Researcher: The target is a bacterial tRNA methyltransferase, possibly just one domain of it: MEDKQVEQLEFDIRGQVCPSTLLTTLKEINRHSKALKAGELHLTVKTDARDATATIPQMVKNMGYAVSVVKQDGYYCIMVGKDV

The starting design is a 94-residue minibinder: SERNARLIAEIIQDIIDDLDDFPDGAIAFFEDLNSKRIFQILLKAFSKRDIRDIIRLSEKLLKKVENHPKRNSKKFKKLRRLIKQFLKKIRKYQ

Here is the predicted structure of the unmutated complex.
């Protein structure tokens, strides 16, 4: 059994609103696209914009990524990767 | 909104610089830019200089897409159509 380590990267966009949330997230995904597609990186977006929890997952699914959303105290974490 | 114009220009420049054989990110980006809701939000605060800069970068990307080794693939044909659609819409505001 191989134990593969996946890098974690988090960026905080609390305070941003549509479409800045989508554009910033897309820019970060494009910057790391090779590692994300290879399953070597998981990217976490911190947002307090409730609408981002619908629009960001739809965008990243269309790009072929898996996504999960976790509600925290006062914000959301949107995790993006090959298998999140 | 001035931040949004700069973000769009930066994303297009990043796509130009890093265009590979798998343009899925660029496709998703132009699908969003072409949506009626997002397009109208973006135009409300753009100066004419911002619009001209975005047009210039989109035209540069279109040429790169049209000259790409994979230009005849389904994904690159889709990306080309999306860029042309965006250019048709935004040129009305220059």
């Amino acid at each position: 059994m191989e134990d593969k380590q996946v890098e974690q990267l988090e960026f905080d966009i609390r305070g941003q609103v549509c479409p800045s949330t989508l554009l910033t997230t897309l820019k970060e995904i494009n910057r790391h696209s090779k590692a994300l597609k290879a399953g070597e990186l998981h990217l976490t977006v911190k947002t307090d914009a409730r609408d981002a929890t619908a629009t960001i997952p739809q965008m990243v699914k269309n790009m072929g990524y898996a996504v999960s959303v976790v509600k925290q105290d006062g914000y959301y974490c949107i995790m993006v990767g090959k298998d999140v | 909104s001035e931040r949004n114009a700069r973000l769009i220009a930066e994303i297009i420049q990043d796509i130009i610089d890093d265009l590979d054989d798998f343009p899925d990110g660029a496709i998703a980006f132009f699908e969003d830019l072409n949506s009626k809701r997002i397009f109208q939000i973006l135009l409300k605060a753009f100066s004419k200089r911002d619009i001209r800069d975005i047009i210039r970068l989109s035209e540069k990307l279109l040429k790169k897409v049209e000259n790409h080794p994979k230009r005849n693939s389904k994904k690159f044909k889709k990306l080309r159509r999306l860029i042309k659609q965006f250019l048709k819409k935004i040129r009305k505001y220059q």

How does it sit on the target?

Modeller: Every structure and binding change here is a computational prediction, not an experimental observation. On binder helix 1, Asn4, Leu7, Ile8 and Ile11 gather around target Leu23. Binder Ile11 also lies against target Lys27, which forms salt bridges with binder Glu10 and Asp14. On binder helix 2, Ala28 meets target Met63 and Phe29 meets target Leu26. Binder Asn4 and, from helix 3, Ile41 rest on Pro19 in a target loop.

Researcher: Taking that design as the parent, what does the binder mutation p.Phe29Pro do?

Modeller: Predicted binding is reduced. The phenylalanine covers target Leu26, whereas the proline variant has no reliable placement. Proline offers less nonpolar surface and lacks a backbone amide hydrogen, so it may also distort helix 2.

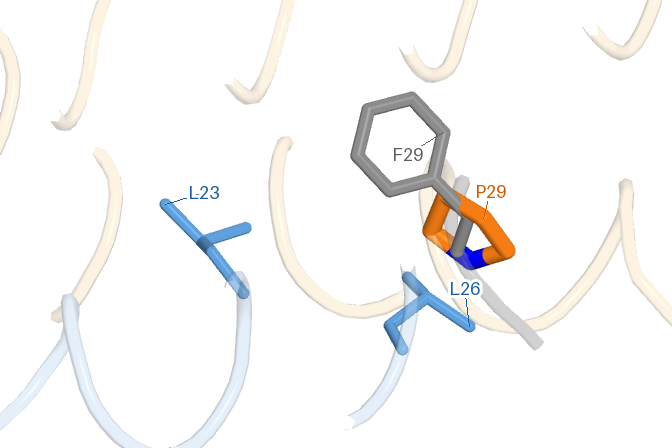
Binder p.Phe29Pro, with the old side chain in gray, the new one in orange, and target Leu23 and Leu26 in blue. Dashes in these pictures mark polar contacts in a single prediction; the text counts only contacts that most of the models share.

Researcher: What about p.Ile11Phe, on helix 1?

Modeller: It ranks lower than the parent. Isoleucine sits against target Leu23 and Lys27, and with phenylalanine the binding geometry becomes uncertain. A rigid ring may be too bulky for that space.

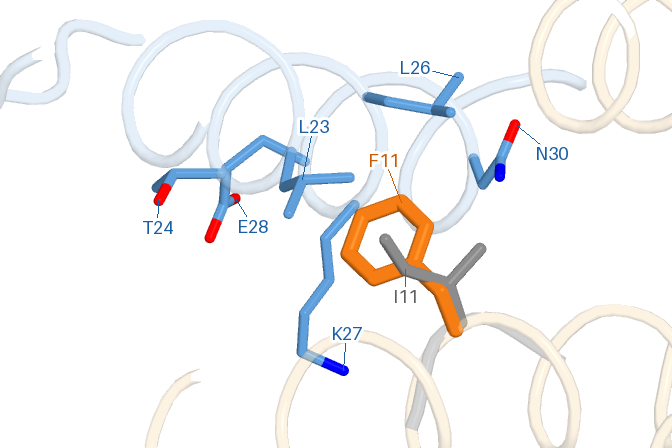
The p.Ile11Phe variant laid onto the parent's pose, near target Leu23, Leu26, Lys27 and Asn30.

Researcher: And p.Ile11Tyr?

Modeller: This is predicted to destabilize the complex. No dependable arrangement replaces isoleucine's contacts with target Leu23 and Lys27. Both aromatics fare poorly, which suggests a problem of size or shape that a hydroxyl cannot fix.

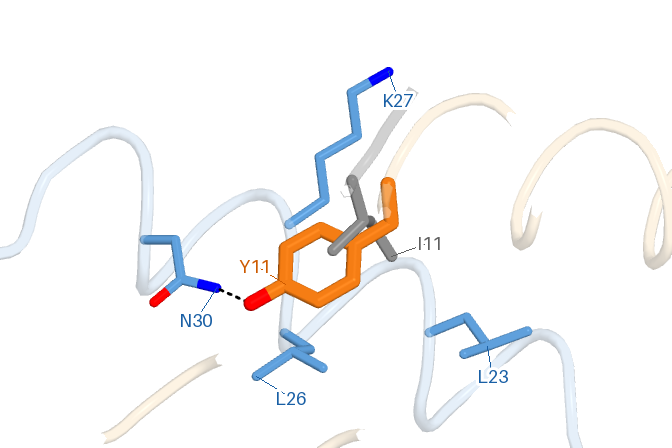
Binder p.Ile11Tyr beside target Leu23, Leu26, Lys27 and Asn30.

Researcher: How does p.Phe29Tyr compare?

Modeller: It ranks lower, so the starting design remains the parent. The variant cannot be placed with confidence. Since the original ring lies on target Leu26, the added hydroxyl may land in nonpolar surroundings without a hydrogen-bond partner.

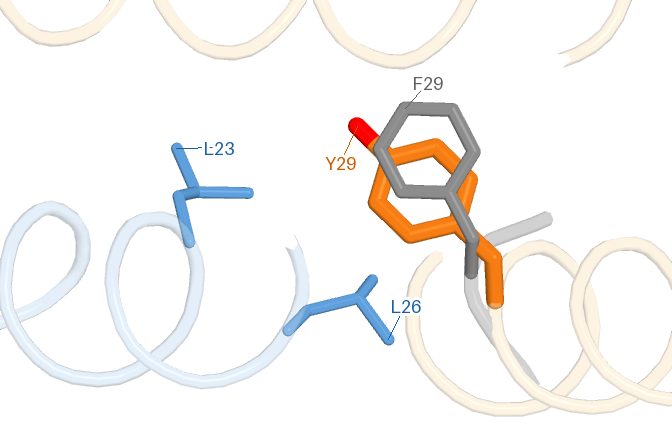
Binder p.Phe29Tyr beside target Leu23 and Leu26.

Researcher: What happens next door with p.Ala28Trp?

Modeller: Predicted binding is essentially unchanged. Alanine contacts target Met63, while tryptophan reaches target Met59 instead, and binder Asp14 loses its salt bridge to target Lys27. The gain and losses may cancel. The parent keeps alanine.

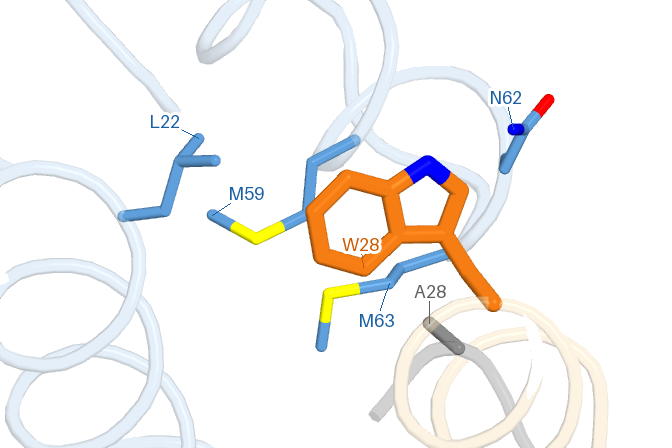
Binder p.Ala28Trp among target Leu22, Met59, Asn62 and Met63.

Researcher: And p.Asp32Ile, further along helix 2?

Modeller: Predicted binding is greatly improved, and this variant becomes the parent. Aspartate only grazes target Met59, but isoleucine settles against it, and binder Ile38 gains contact with target Pro19. The likely reason is that a carboxylate is costly to strip of water, whereas a hydrocarbon side chain suits the nonpolar methionine.

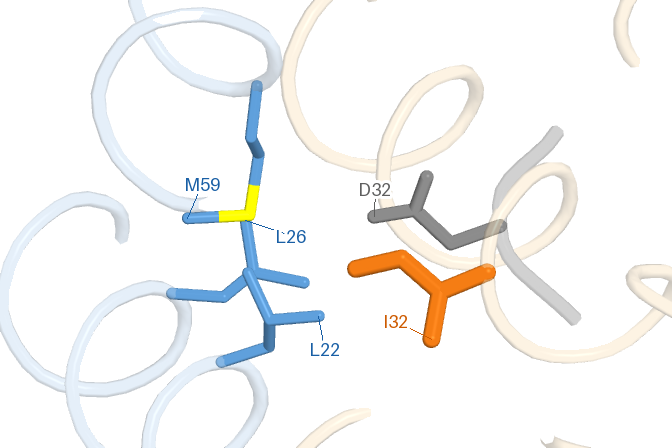
Binder p.Asp32Ile with target Leu22, Leu26 and Met59.

Researcher: What does p.Phe22Leu do on the same helix?

Modeller: It is predicted to stabilize the complex and is carried forward. Phenylalanine merely brushes target Lys37, while leucine rests on target Asn30. Neighbouring binder Asp21 gains a salt bridge to target Lys34 and a backbone hydrogen bond to target Lys37. The smaller side chain may let this end of the helix seat more closely.

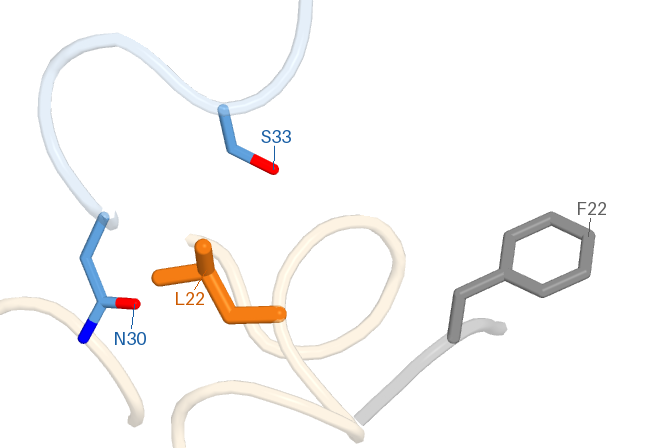
Binder p.Phe22Leu near target Asn30 and Ser33, with the old binder laid onto the new pose.

Researcher: And p.Leu22Tyr at that binder position?

Modeller: Predicted binding is reduced, so leucine stays. Tyrosine gives up the contact with target Asn30 and only skims target Lys37, much as phenylalanine does. An aromatic ring seems to fit this spot less well.

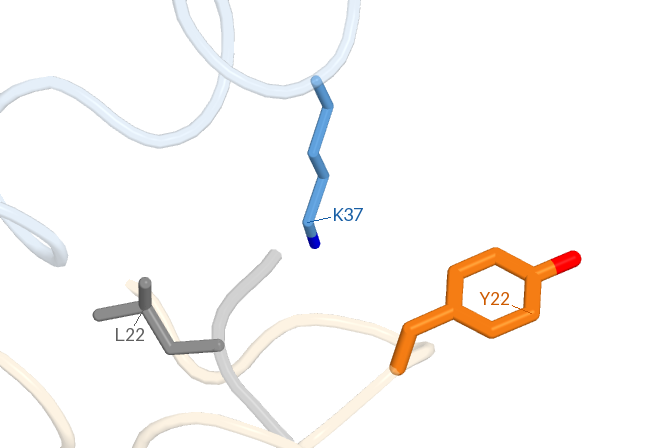
Binder p.Leu22Tyr near target Lys37, with the old binder laid onto the new pose.

Researcher: How does p.Asp24Thr fare, also on helix 2?

Modeller: It ranks about level with the parent and is not kept. Aspartate has only glancing contact with target Lys37 and Met63. Threonine, which is uncharged and carries a methyl group, leans on that methionine, but the closer contact brings no evident benefit.

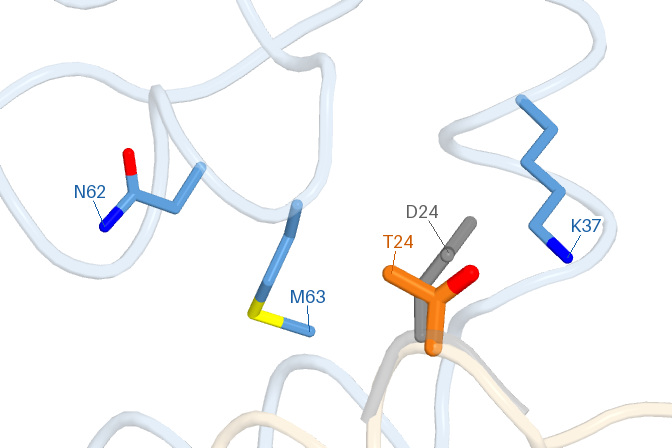
Binder p.Asp24Thr with target Lys37, Asn62 and Met63.

Researcher: What about p.Asn4Trp, early in helix 1?

Modeller: Predicted binding is about the same, and asparagine stays. In this parent it touches target Leu23, whereas tryptophan lies over target Pro19 and Ser20. Binder Asp21 also adds packing against target Lys34. The large ring appears to trade one patch for another.

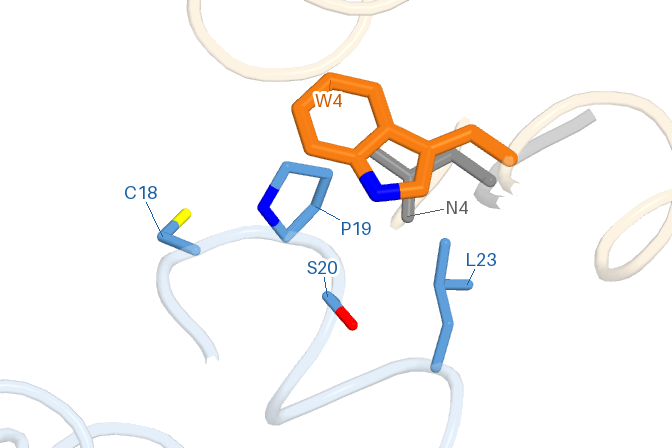
Binder p.Asn4Trp beside target Cys18, Pro19, Ser20 and Leu23.

Researcher: What follows from binder p.Leu22Gly?

Modeller: The variant ranks lower and is set aside. Leucine's contact with target Asn30 disappears, and glycine finds no lasting partner. Binder Asp21 gains a hydrogen bond to target Ser33 and packing on target Lys34, but loses its backbone hydrogen bond to target Lys37. Leucine therefore seems to offer more than being smaller than an aromatic, and glycine may also loosen the helix.

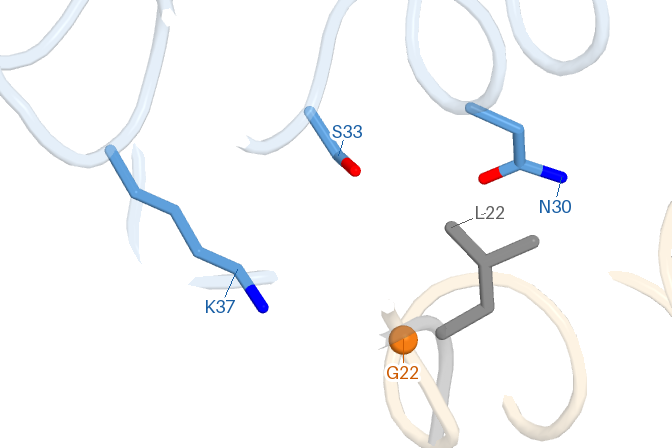
Binder p.Leu22Gly with target Asn30, Ser33 and Lys37.

Researcher: And the charge reversal p.Glu10Lys, on helix 1?

Modeller: It leaves predicted binding roughly unchanged. Glutamate lies along target Lys27 and forms a salt bridge with it, while the new lysine hardly reaches it. Binder Asp14 loses its bridge too, although binder Leu7 gains contact with the same target lysine. These salt bridges may contribute little overall, perhaps because water competes for the charges. The parent keeps glutamate.

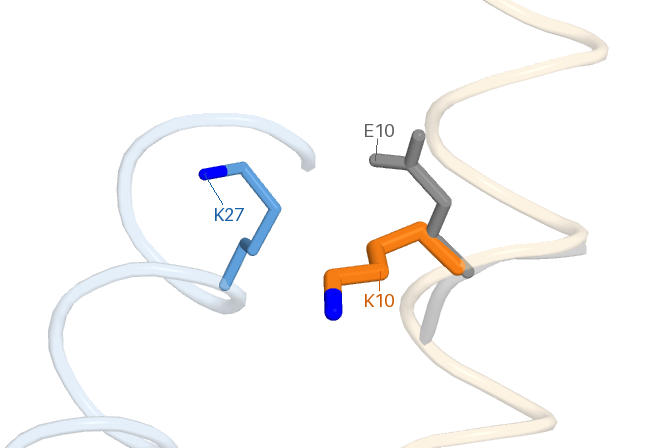
Binder p.Glu10Lys beside target Lys27.

Researcher: What does p.Phe29Leu do?

Modeller: Predicted binding is improved, making this the new parent. Phenylalanine by now touches target Leu23 and Leu26, and leucine retains only the latter. However, binder Ala28 gains contact with target Leu26, and binder Asn4 forms a hydrogen bond to target Ser20. Leucine may allow a snugger fit while remaining nonpolar, unlike tyrosine, and comfortable in a helix, unlike proline.

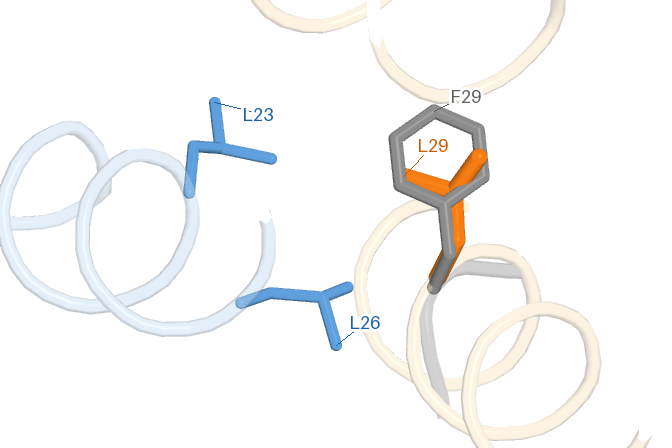
Binder p.Phe29Leu beside target Leu23 and Leu26.

Researcher: How about p.Leu7Arg, on helix 1?

Modeller: It ranks about the same, so leucine stays. Arginine preserves the contact with target Leu23 and adds hydrogen bonds to target Ser20 and Thr24. The cost of drawing a flexible, charged side chain out of water may offset those bonds.

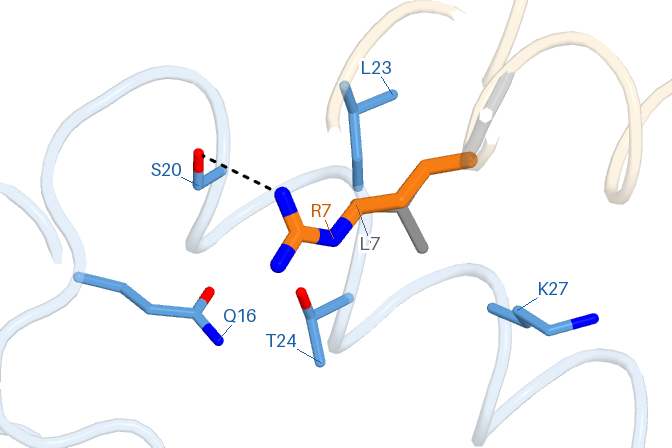
Binder p.Leu7Arg among target Gln16, Ser20, Leu23, Thr24 and Lys27.

Researcher: And p.Asp24Tyr?

Modeller: Predicted binding is effectively unchanged, and the mutation is not kept. In this parent, aspartate rests against target Met63, which tyrosine scarcely touches. Together with the threonine variant, this suggests a tolerant position.

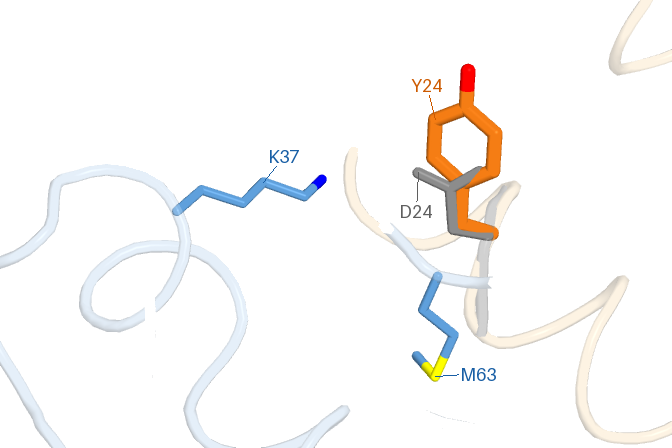
Binder p.Asp24Tyr with target Lys37 and Met63.

Researcher: What about p.Ile41Gln, on helix 3?

Modeller: It ranks alongside the parent, which stays as it is. Isoleucine now only brushes target Pro19, and glutamine makes similarly faint contact with target Cys18 and Pro19. With so little engagement, polarity probably matters little here.

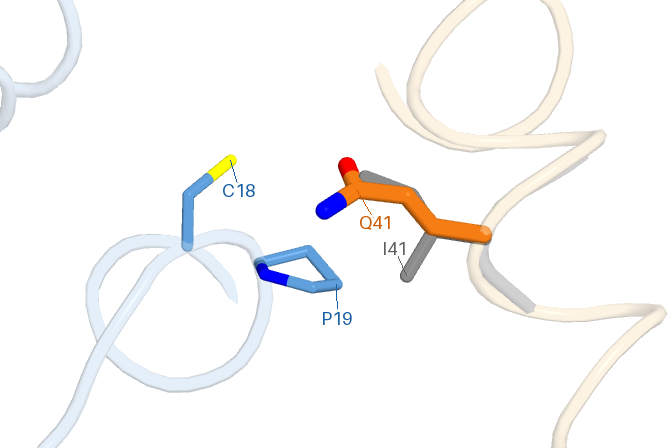
Binder p.Ile41Gln beside target Cys18 and Pro19.

Researcher: Which design ranks highest overall?

Modeller: The one carrying p.Phe22Leu, p.Phe29Leu and p.Asp32Ile. Its predicted binding is greatly improved over the start, and its interface is modelled with confidence. Its sequence is: SERNARLIAEIIQDIIDDLDDLPDGAIALFEILNSKRIFQILLKAFSKRDIRDIIRLSEKLLKKVENHPKRNSKKFKKLRRLIKQFLKKIRKYQ

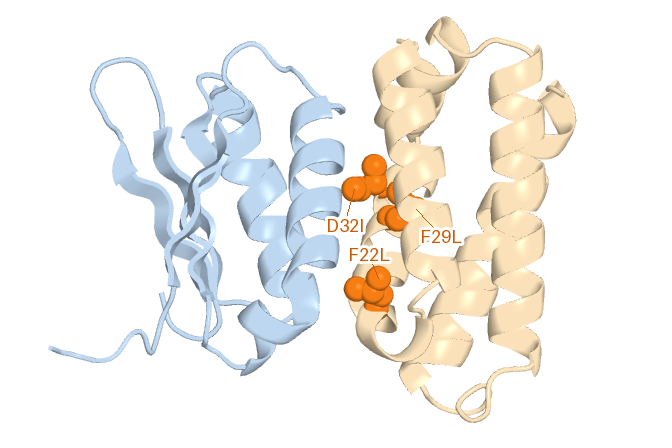
The whole final complex, with the target in pale blue, the binder in pale orange, and side chains that differ from the start as orange spheres.

Researcher: So what does this target want from a binder?

Modeller: The predictions favor a largely aliphatic face. Binder Leu7, Ile8 and Ile11 surround target Leu23, binder Ala28 and Leu29 cover target Leu26, and binder Ile38 and Leu42 meet target Pro19. The largest gain comes from isoleucine in place of aspartate at binder position 32, which initially contacts target Met59 and lies against target Leu22 in the final design. Leucine is the preferred side chain of those tried at binder position 29 and at position 22, where it meets target Asn30.

Around that face, binder Asn4 hydrogen-bonds to target Ser20, and acidic binder residues pair with target Lys27 and Lys34, though the Lys27 bridges appear dispensable. The substitutions tried at binder positions 4, 7, 10, 24, 28 and 41 make little difference, even when they add contacts. The predictions argue against aromatics at binder positions 11 and 22, glycine at 22, proline or tyrosine at 29, and aspartate at 32.